# Single edits to a minibinder against the TrpR-like protein YerC/YecD

The target was the TrpR-like protein YerC/YecD from Pseudomonadota.

Target sequence: MVQMKRNEIQTKHEQDLFDAILTLENNGEARSFFYDLCTPAELEGLIDRWRVAQMLVQKVPYRKIAAETSVSTATIVRVARFLNNGFDGYKTIMQRQGKL

Starting binder: NKEEQKVIDRIAKLKNDKGDKDQAALDAAAAMPEGEEKQKKYDEAFERYLDFLVELLDAASSNSVLYSALEKIFIARADEVLKEWEAERAKLRQ

Structure prediction before any mutation:
């Protein structure tokens, strides 16, 4: 039996999830998978963060984002941080969508 | 330790160079008489204050204890100010 450290096991499980996501072929499949995977609160949080990211790229002021989305200031700040100095996940996807 | 102290020093510098001024501008705008000038100044000050918070929390991102402490203090202040501002604007809408 190969003895794996917890970090190695978590990385392998993380990759397995990402590989599953990469098999999704359309919006309907993505909807079904994320509804199964997430609680309603978790999914709402993902949707909110993605919406905030798009509003920030469109240069919507922070105060207007807070008013229109009802997300916390902490959420808005976190999304802004990751747009500027994150893992480039938001930027990569928005560039592919022509939004950057 | 040296790495932790470097992060603390950077945060203190950011607060002294930018954060204190942004906080003061936000407070000053909040105290203005109602009108279009207040609205403009408050929006500008709030944007700068949140930009400061983005920089501050980025600087702390390698230290989870420090990050959590700073988030708790500075985001809570931003939320208080935002709530007060929104309540004031609601009065004006009638």

All structures and binding effects described here came from computation and were not measured.

## Design 1: Y67->H

Y67->H was predicted to diminish binding relative to the start, which remained the working design. On binder helix 3, Y67 had rested against target R81 and hydrogen bonded to it. With histidine, the binder could not be placed reliably, perhaps because the shorter side chain could not match the reach of tyrosine's ring and hydroxyl.

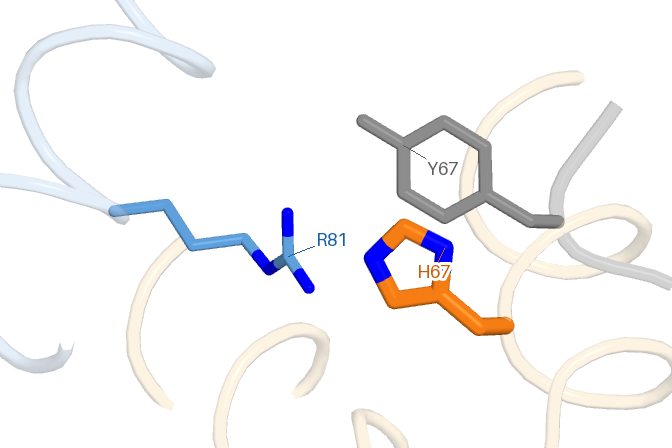
Y67->H beside target R81, with the old side chain in gray, the new one in orange and target residues in blue. The close-ups each come from a single predicted structure, whose polar contacts are dashed; the text follows the consensus of the predictions, so the two can differ.

## Design 2: R89->L

The predicted effect of R89->L was neutral, and the edit was not kept. Binder R89, late in helix 3, had no consistent contact with the target, while leucine only grazed target R63. The position seemed too peripheral for a swap from charged to nonpolar to matter.

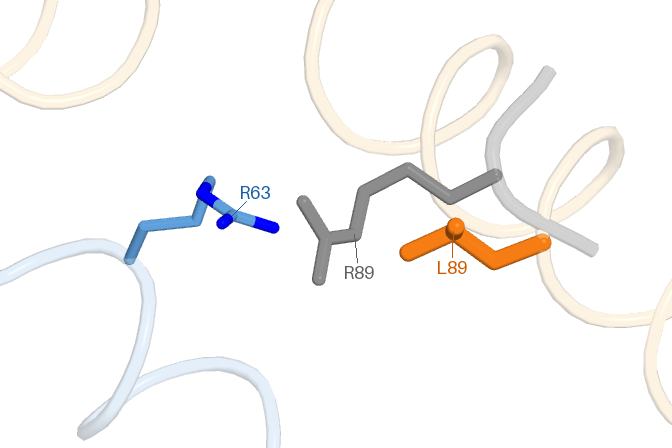
R89->L near target R63.

## Design 3: D58->E

D58->E was predicted to be deleterious and was dropped. From binder helix 2, the aspartate had formed a salt bridge with target R81 and a hydrogen bond with target N85. The glutamate variant gave no dependable binding geometry. Since the charge was unchanged, the extra methylene may have carried the carboxylate out of position.

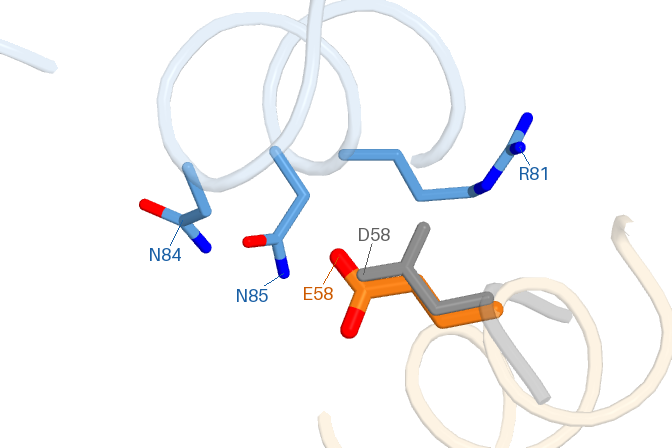
D58->E overlaid on the earlier pose, with target R81, N84 and N85.

## Design 4: D79->S

Binding was predicted to diminish with D79->S, so the aspartate stayed. Binder D79, on helix 3, had hydrogen bonded to target T73, and with serine the arrangement of the complex became uncertain. Serine can also form hydrogen bonds, but it is shorter and uncharged, which probably made it a poorer partner for the threonine hydroxyl.

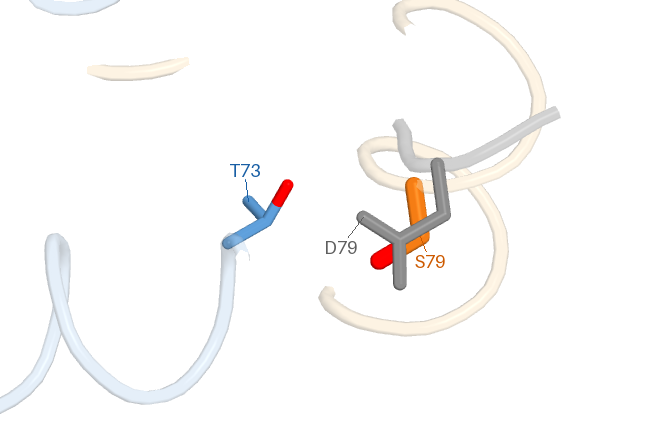
D79->S next to target T73.

## Design 5: F74->V

F74->V was predicted to boost binding, and this variant became the working design. The phenylalanine on binder helix 3 had made no lasting target contact, and valine merely brushed target V77.

More changed elsewhere. Binder E47 gained a salt bridge with target R63, binder D51 settled against target Y62, and binder L82 reached target A66. Meanwhile, binder Y67 lost its hydrogen bond to target R81, and binder I75 lost its packing against target T73 and V77. The benefit was probably indirect, with the smaller side chain letting the helices sit differently on the target.

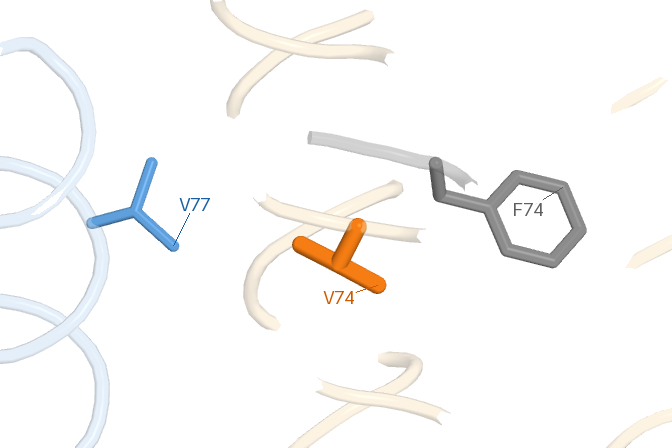
F74->V near target V77, with the old binder overlaid on the new pose.

## Design 6: E47->M

E47->M was predicted to be strongly deleterious and was discarded. On binder helix 2, E47 had lain against target P61 and Y62, hydrogen bonded to the backbone of target Y62 and R63, and paired with the charge of R63. Methionine left the binder without a trustworthy placement. Although similar in length, it has no carboxylate to engage backbone amides and an arginine, which likely explained the loss.

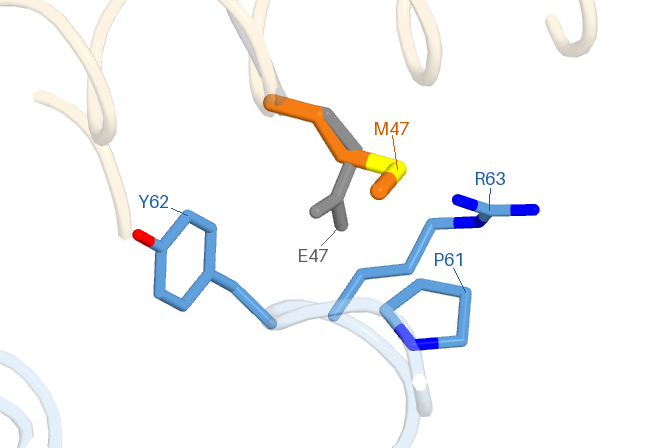
E47->M overlaid on the earlier pose, with target P61, Y62 and R63.

## Design 7: L50->M

Predicted to be beneficial, L50->M joined F74->V in the working design. Both leucine and methionine at this binder helix 2 position packed against target Y62, so the contacts alone did not explain the gain. One possibility is that the flexible, sulfur-containing side chain fitted the aromatic ring better than branched leucine did.

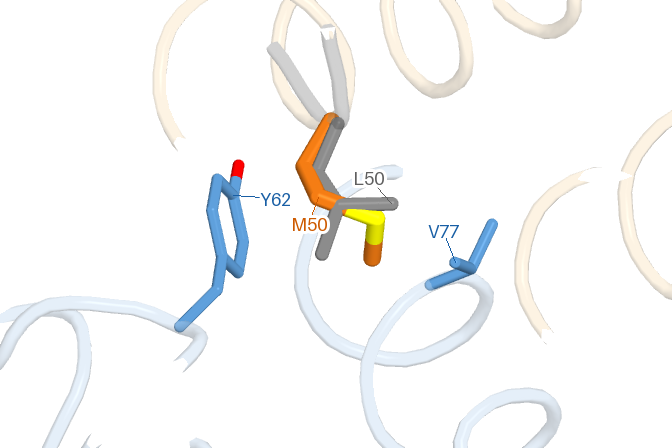
L50->M with target Y62 and V77.

## Design 8: D51->P

D51->P was predicted to diminish binding and was not carried forward. Binder D51, in helix 2, had both touched target Y62 and hydrogen bonded to it. Proline retained only the packing, and added contact between binder E47 and target R63 did not compensate. The missing hydrogen bond was a plausible cause, though proline also lacks a backbone NH and may have strained the helix.

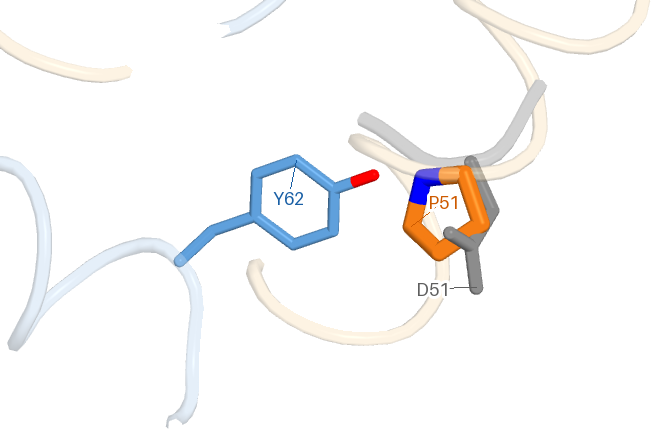
D51->P beside target Y62.

## Design 9: F46->L

F46->L was predicted to be beneficial, making the working design F46->L/L50->M/F74->V. On binder helix 2, phenylalanine had contacted target Y62 and R63, whereas leucine met only R63.

New packing appeared along helix 3, between binder E71, D79 and L82 and target R78, T73 and R63, respectively. Binder D51 stopped packing against target Y62, binder V54 left target V77, and binder S61 lost a hydrogen bond to target N85. Removing the bulky ring may have allowed helix 3 to engage more closely, outweighing those losses.

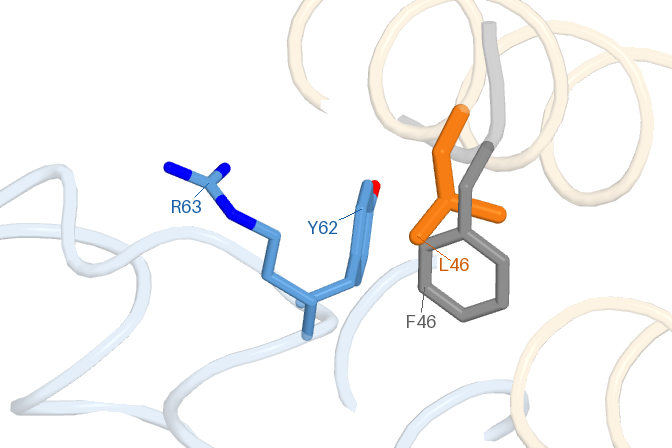
F46->L with target Y62 and R63.

## Design 10: D58->Y

D58->Y was predicted to diminish binding sharply, leaving the working design unchanged. By this stage, binder D58 made only glancing contact with target R81, N84 and N85, yet tyrosine there yielded no reliable complex. Both replacements tried, glutamate and tyrosine, were larger than aspartate, suggesting that this part of helix 2 had little room to spare.

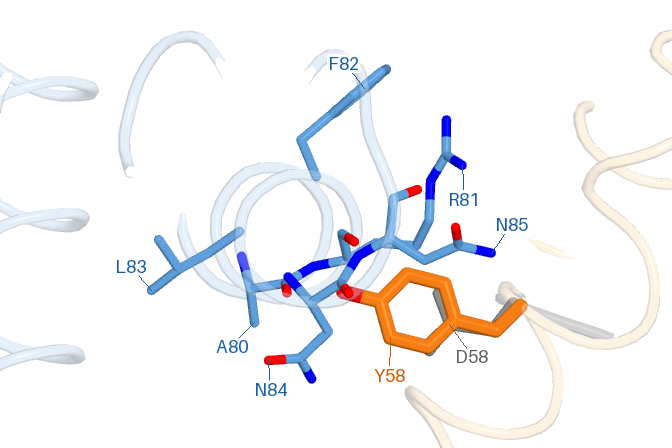
D58->Y overlaid on the earlier pose, alongside target A80 through N85.

## Design 11: V54->N

A strongly deleterious effect was predicted for V54->N, and it was set aside. The valine on binder helix 2 had nestled against target A80 and R81. Asparagine instead hydrogen bonded to target Y62, while binder D51 lost its own bond to that residue and binder I75 regained contact with target V77. The edit apparently gave up useful nonpolar packing just to exchange the tyrosine's hydrogen bond partner.

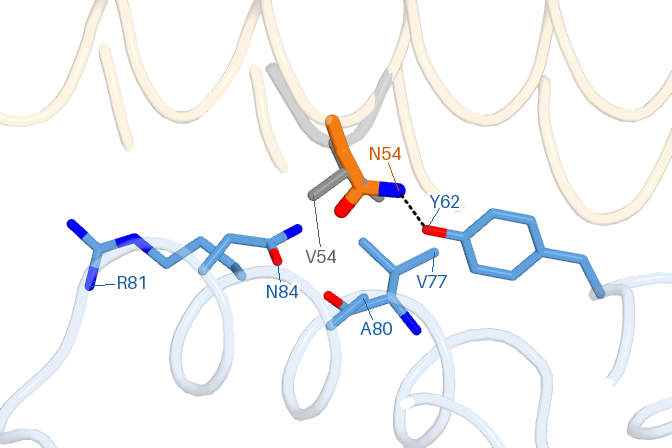
V54->N among target Y62, V77, A80, R81 and N84.

## Design 12: V54->Q

V54->Q was predicted to diminish binding greatly, so valine was retained. Where binder V54 had fitted against target A80 and R81, the longer amide gave no well-defined docking to inspect. Together with the asparagine result, this suggested that the site favored a compact hydrophobic side chain over a polar one.

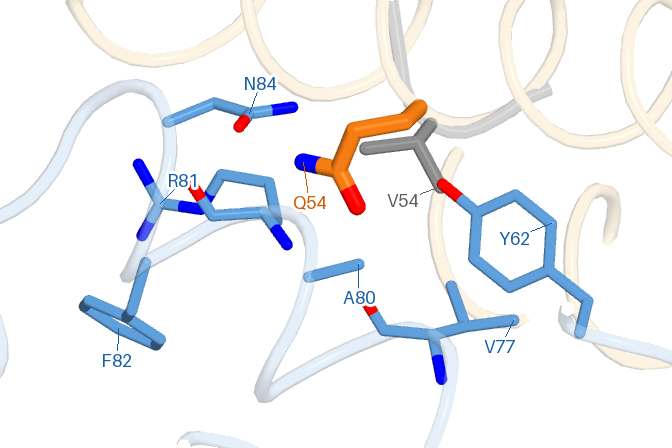
V54->Q overlaid on the earlier pose, with target residues including Y62, A80 and R81.

## Design 13: I75->R

The prediction for I75->R was strongly deleterious, and the edit was rejected. Like isoleucine, arginine at this binder helix 3 position lay against target A74. However, binder E71 lost both its packing and its salt bridge with target R78, while binder L82 picked up contact with target T73. The new positive charge may have repelled target R78 or competed with it for binder E71, one helical turn away.

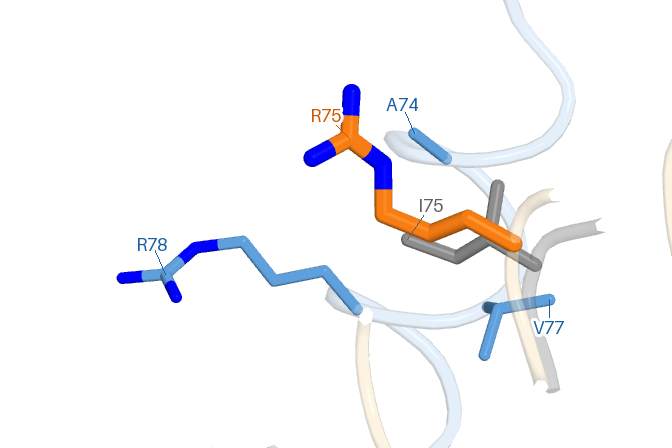
I75->R with target A74, V77 and R78.

## Design 14: L82->P

L82->P was predicted to be highly deleterious and was not adopted. Leucine on binder helix 3 had covered target R63 and A66, but proline held no steady contact, and the binder shifted on the target. Binder L46 lost its packing and binder E47 its salt bridge with target R63. Binder V54 also came off target R81, while binder M50 reached target T73. Lost packing and a distorted helix could both have contributed.

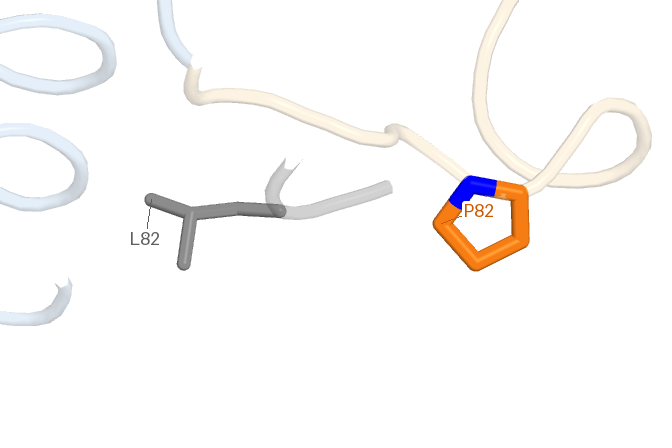
L82->P, with the old binder overlaid on the new pose.

## Design 15: L57->A

With L57->A, binding was predicted to diminish, so leucine stayed. From binder helix 2, L57 had leaned on target R81, which alanine could scarcely reach. Binder V54 gained contact with target Y62, and binder D58 gained packing and a hydrogen bond with target N85. These gains apparently counted for less than leucine's cover of the long arginine side chain.

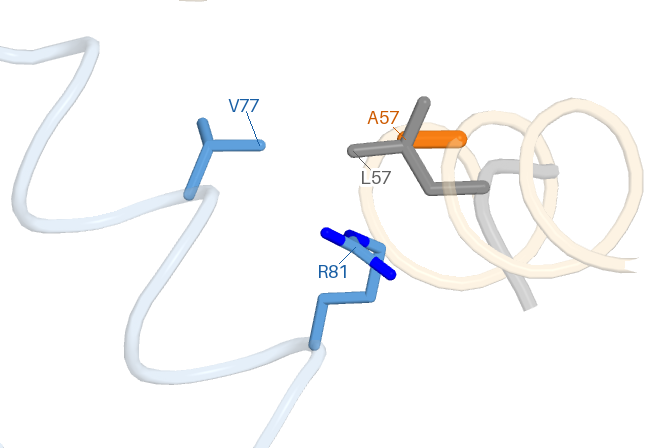
L57->A near target V77 and R81.

## Design 16: D51->N

D51->N was predicted to be neutral, and the working design kept its aspartate. Either residue at this binder helix 2 position hydrogen bonded to target Y62. Read alongside the proline variant, this suggested that the negative charge was dispensable so long as the hydrogen bond and a regular helical backbone remained.

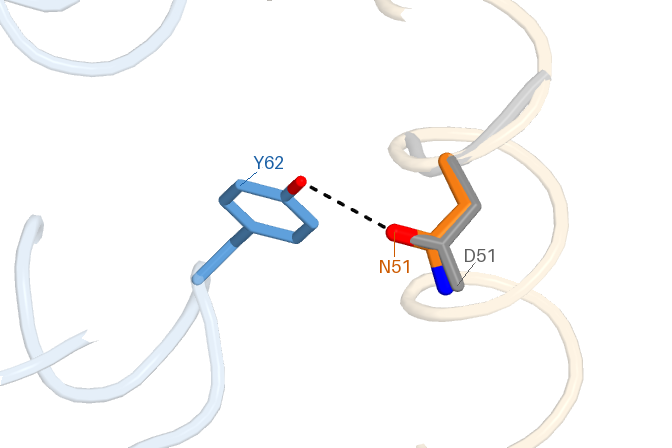
D51->N beside target Y62.

## The resulting binder: F46->L/L50->M/F74->V

The best design overall was design 9, carrying F46->L/L50->M/F74->V. It was predicted to bind far better than the start, and its interface was modelled with confidence.

Final binder: NKEEQKVIDRIAKLKNDKGDKDQAALDAAAAMPEGEEKQKKYDEALERYMDFLVELLDAASSNSVLYSALEKIVIARADEVLKEWEAERAKLRQ

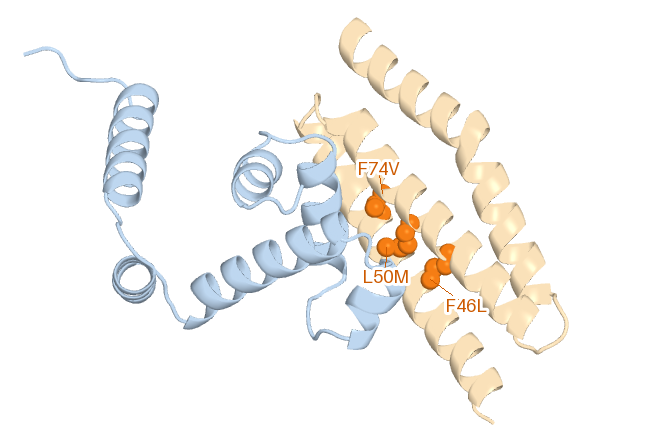
The whole final complex, with the target in pale blue, the binder in pale orange and the side chains that differ from the start as orange spheres.

## What this target wants from a binder

Around target P61, Y62 and R63, the predictions favored well-placed polar groups among hydrophobic side chains. Binder E47 appeared central, engaging both the target backbone and the charge of R63. That arginine also formed a salt bridge with binder D43 and was flanked by binder L46, L82 and W85, although D43 and W85 were never edited. Target Y62 was best served by methionine at binder position 50 and a hydrogen bond partner, aspartate or asparagine, at 51.

Along the target helix from T73 to R81, the predictions favored aliphatic side chains: binder V54 against target A80 and R81, binder L57 against target R81, and binder I75 against target A74. Acidic residues complemented them, with binder D79 hydrogen bonding to target T73 and the unedited binder E71 pairing with target R78. More bulk was not always useful, since leucine at binder position 46 and valine at 74 were each preferred to phenylalanine.

On the binder, the predictions argued against methionine at 47, polar amides at 54, alanine at 57, larger residues at 58, histidine at 67, arginine at 75, serine at 79, and proline at the helical positions 51 and 82. Overall, they favored keeping the polar anchors and adjusting the size and shape of the hydrophobic residues around them.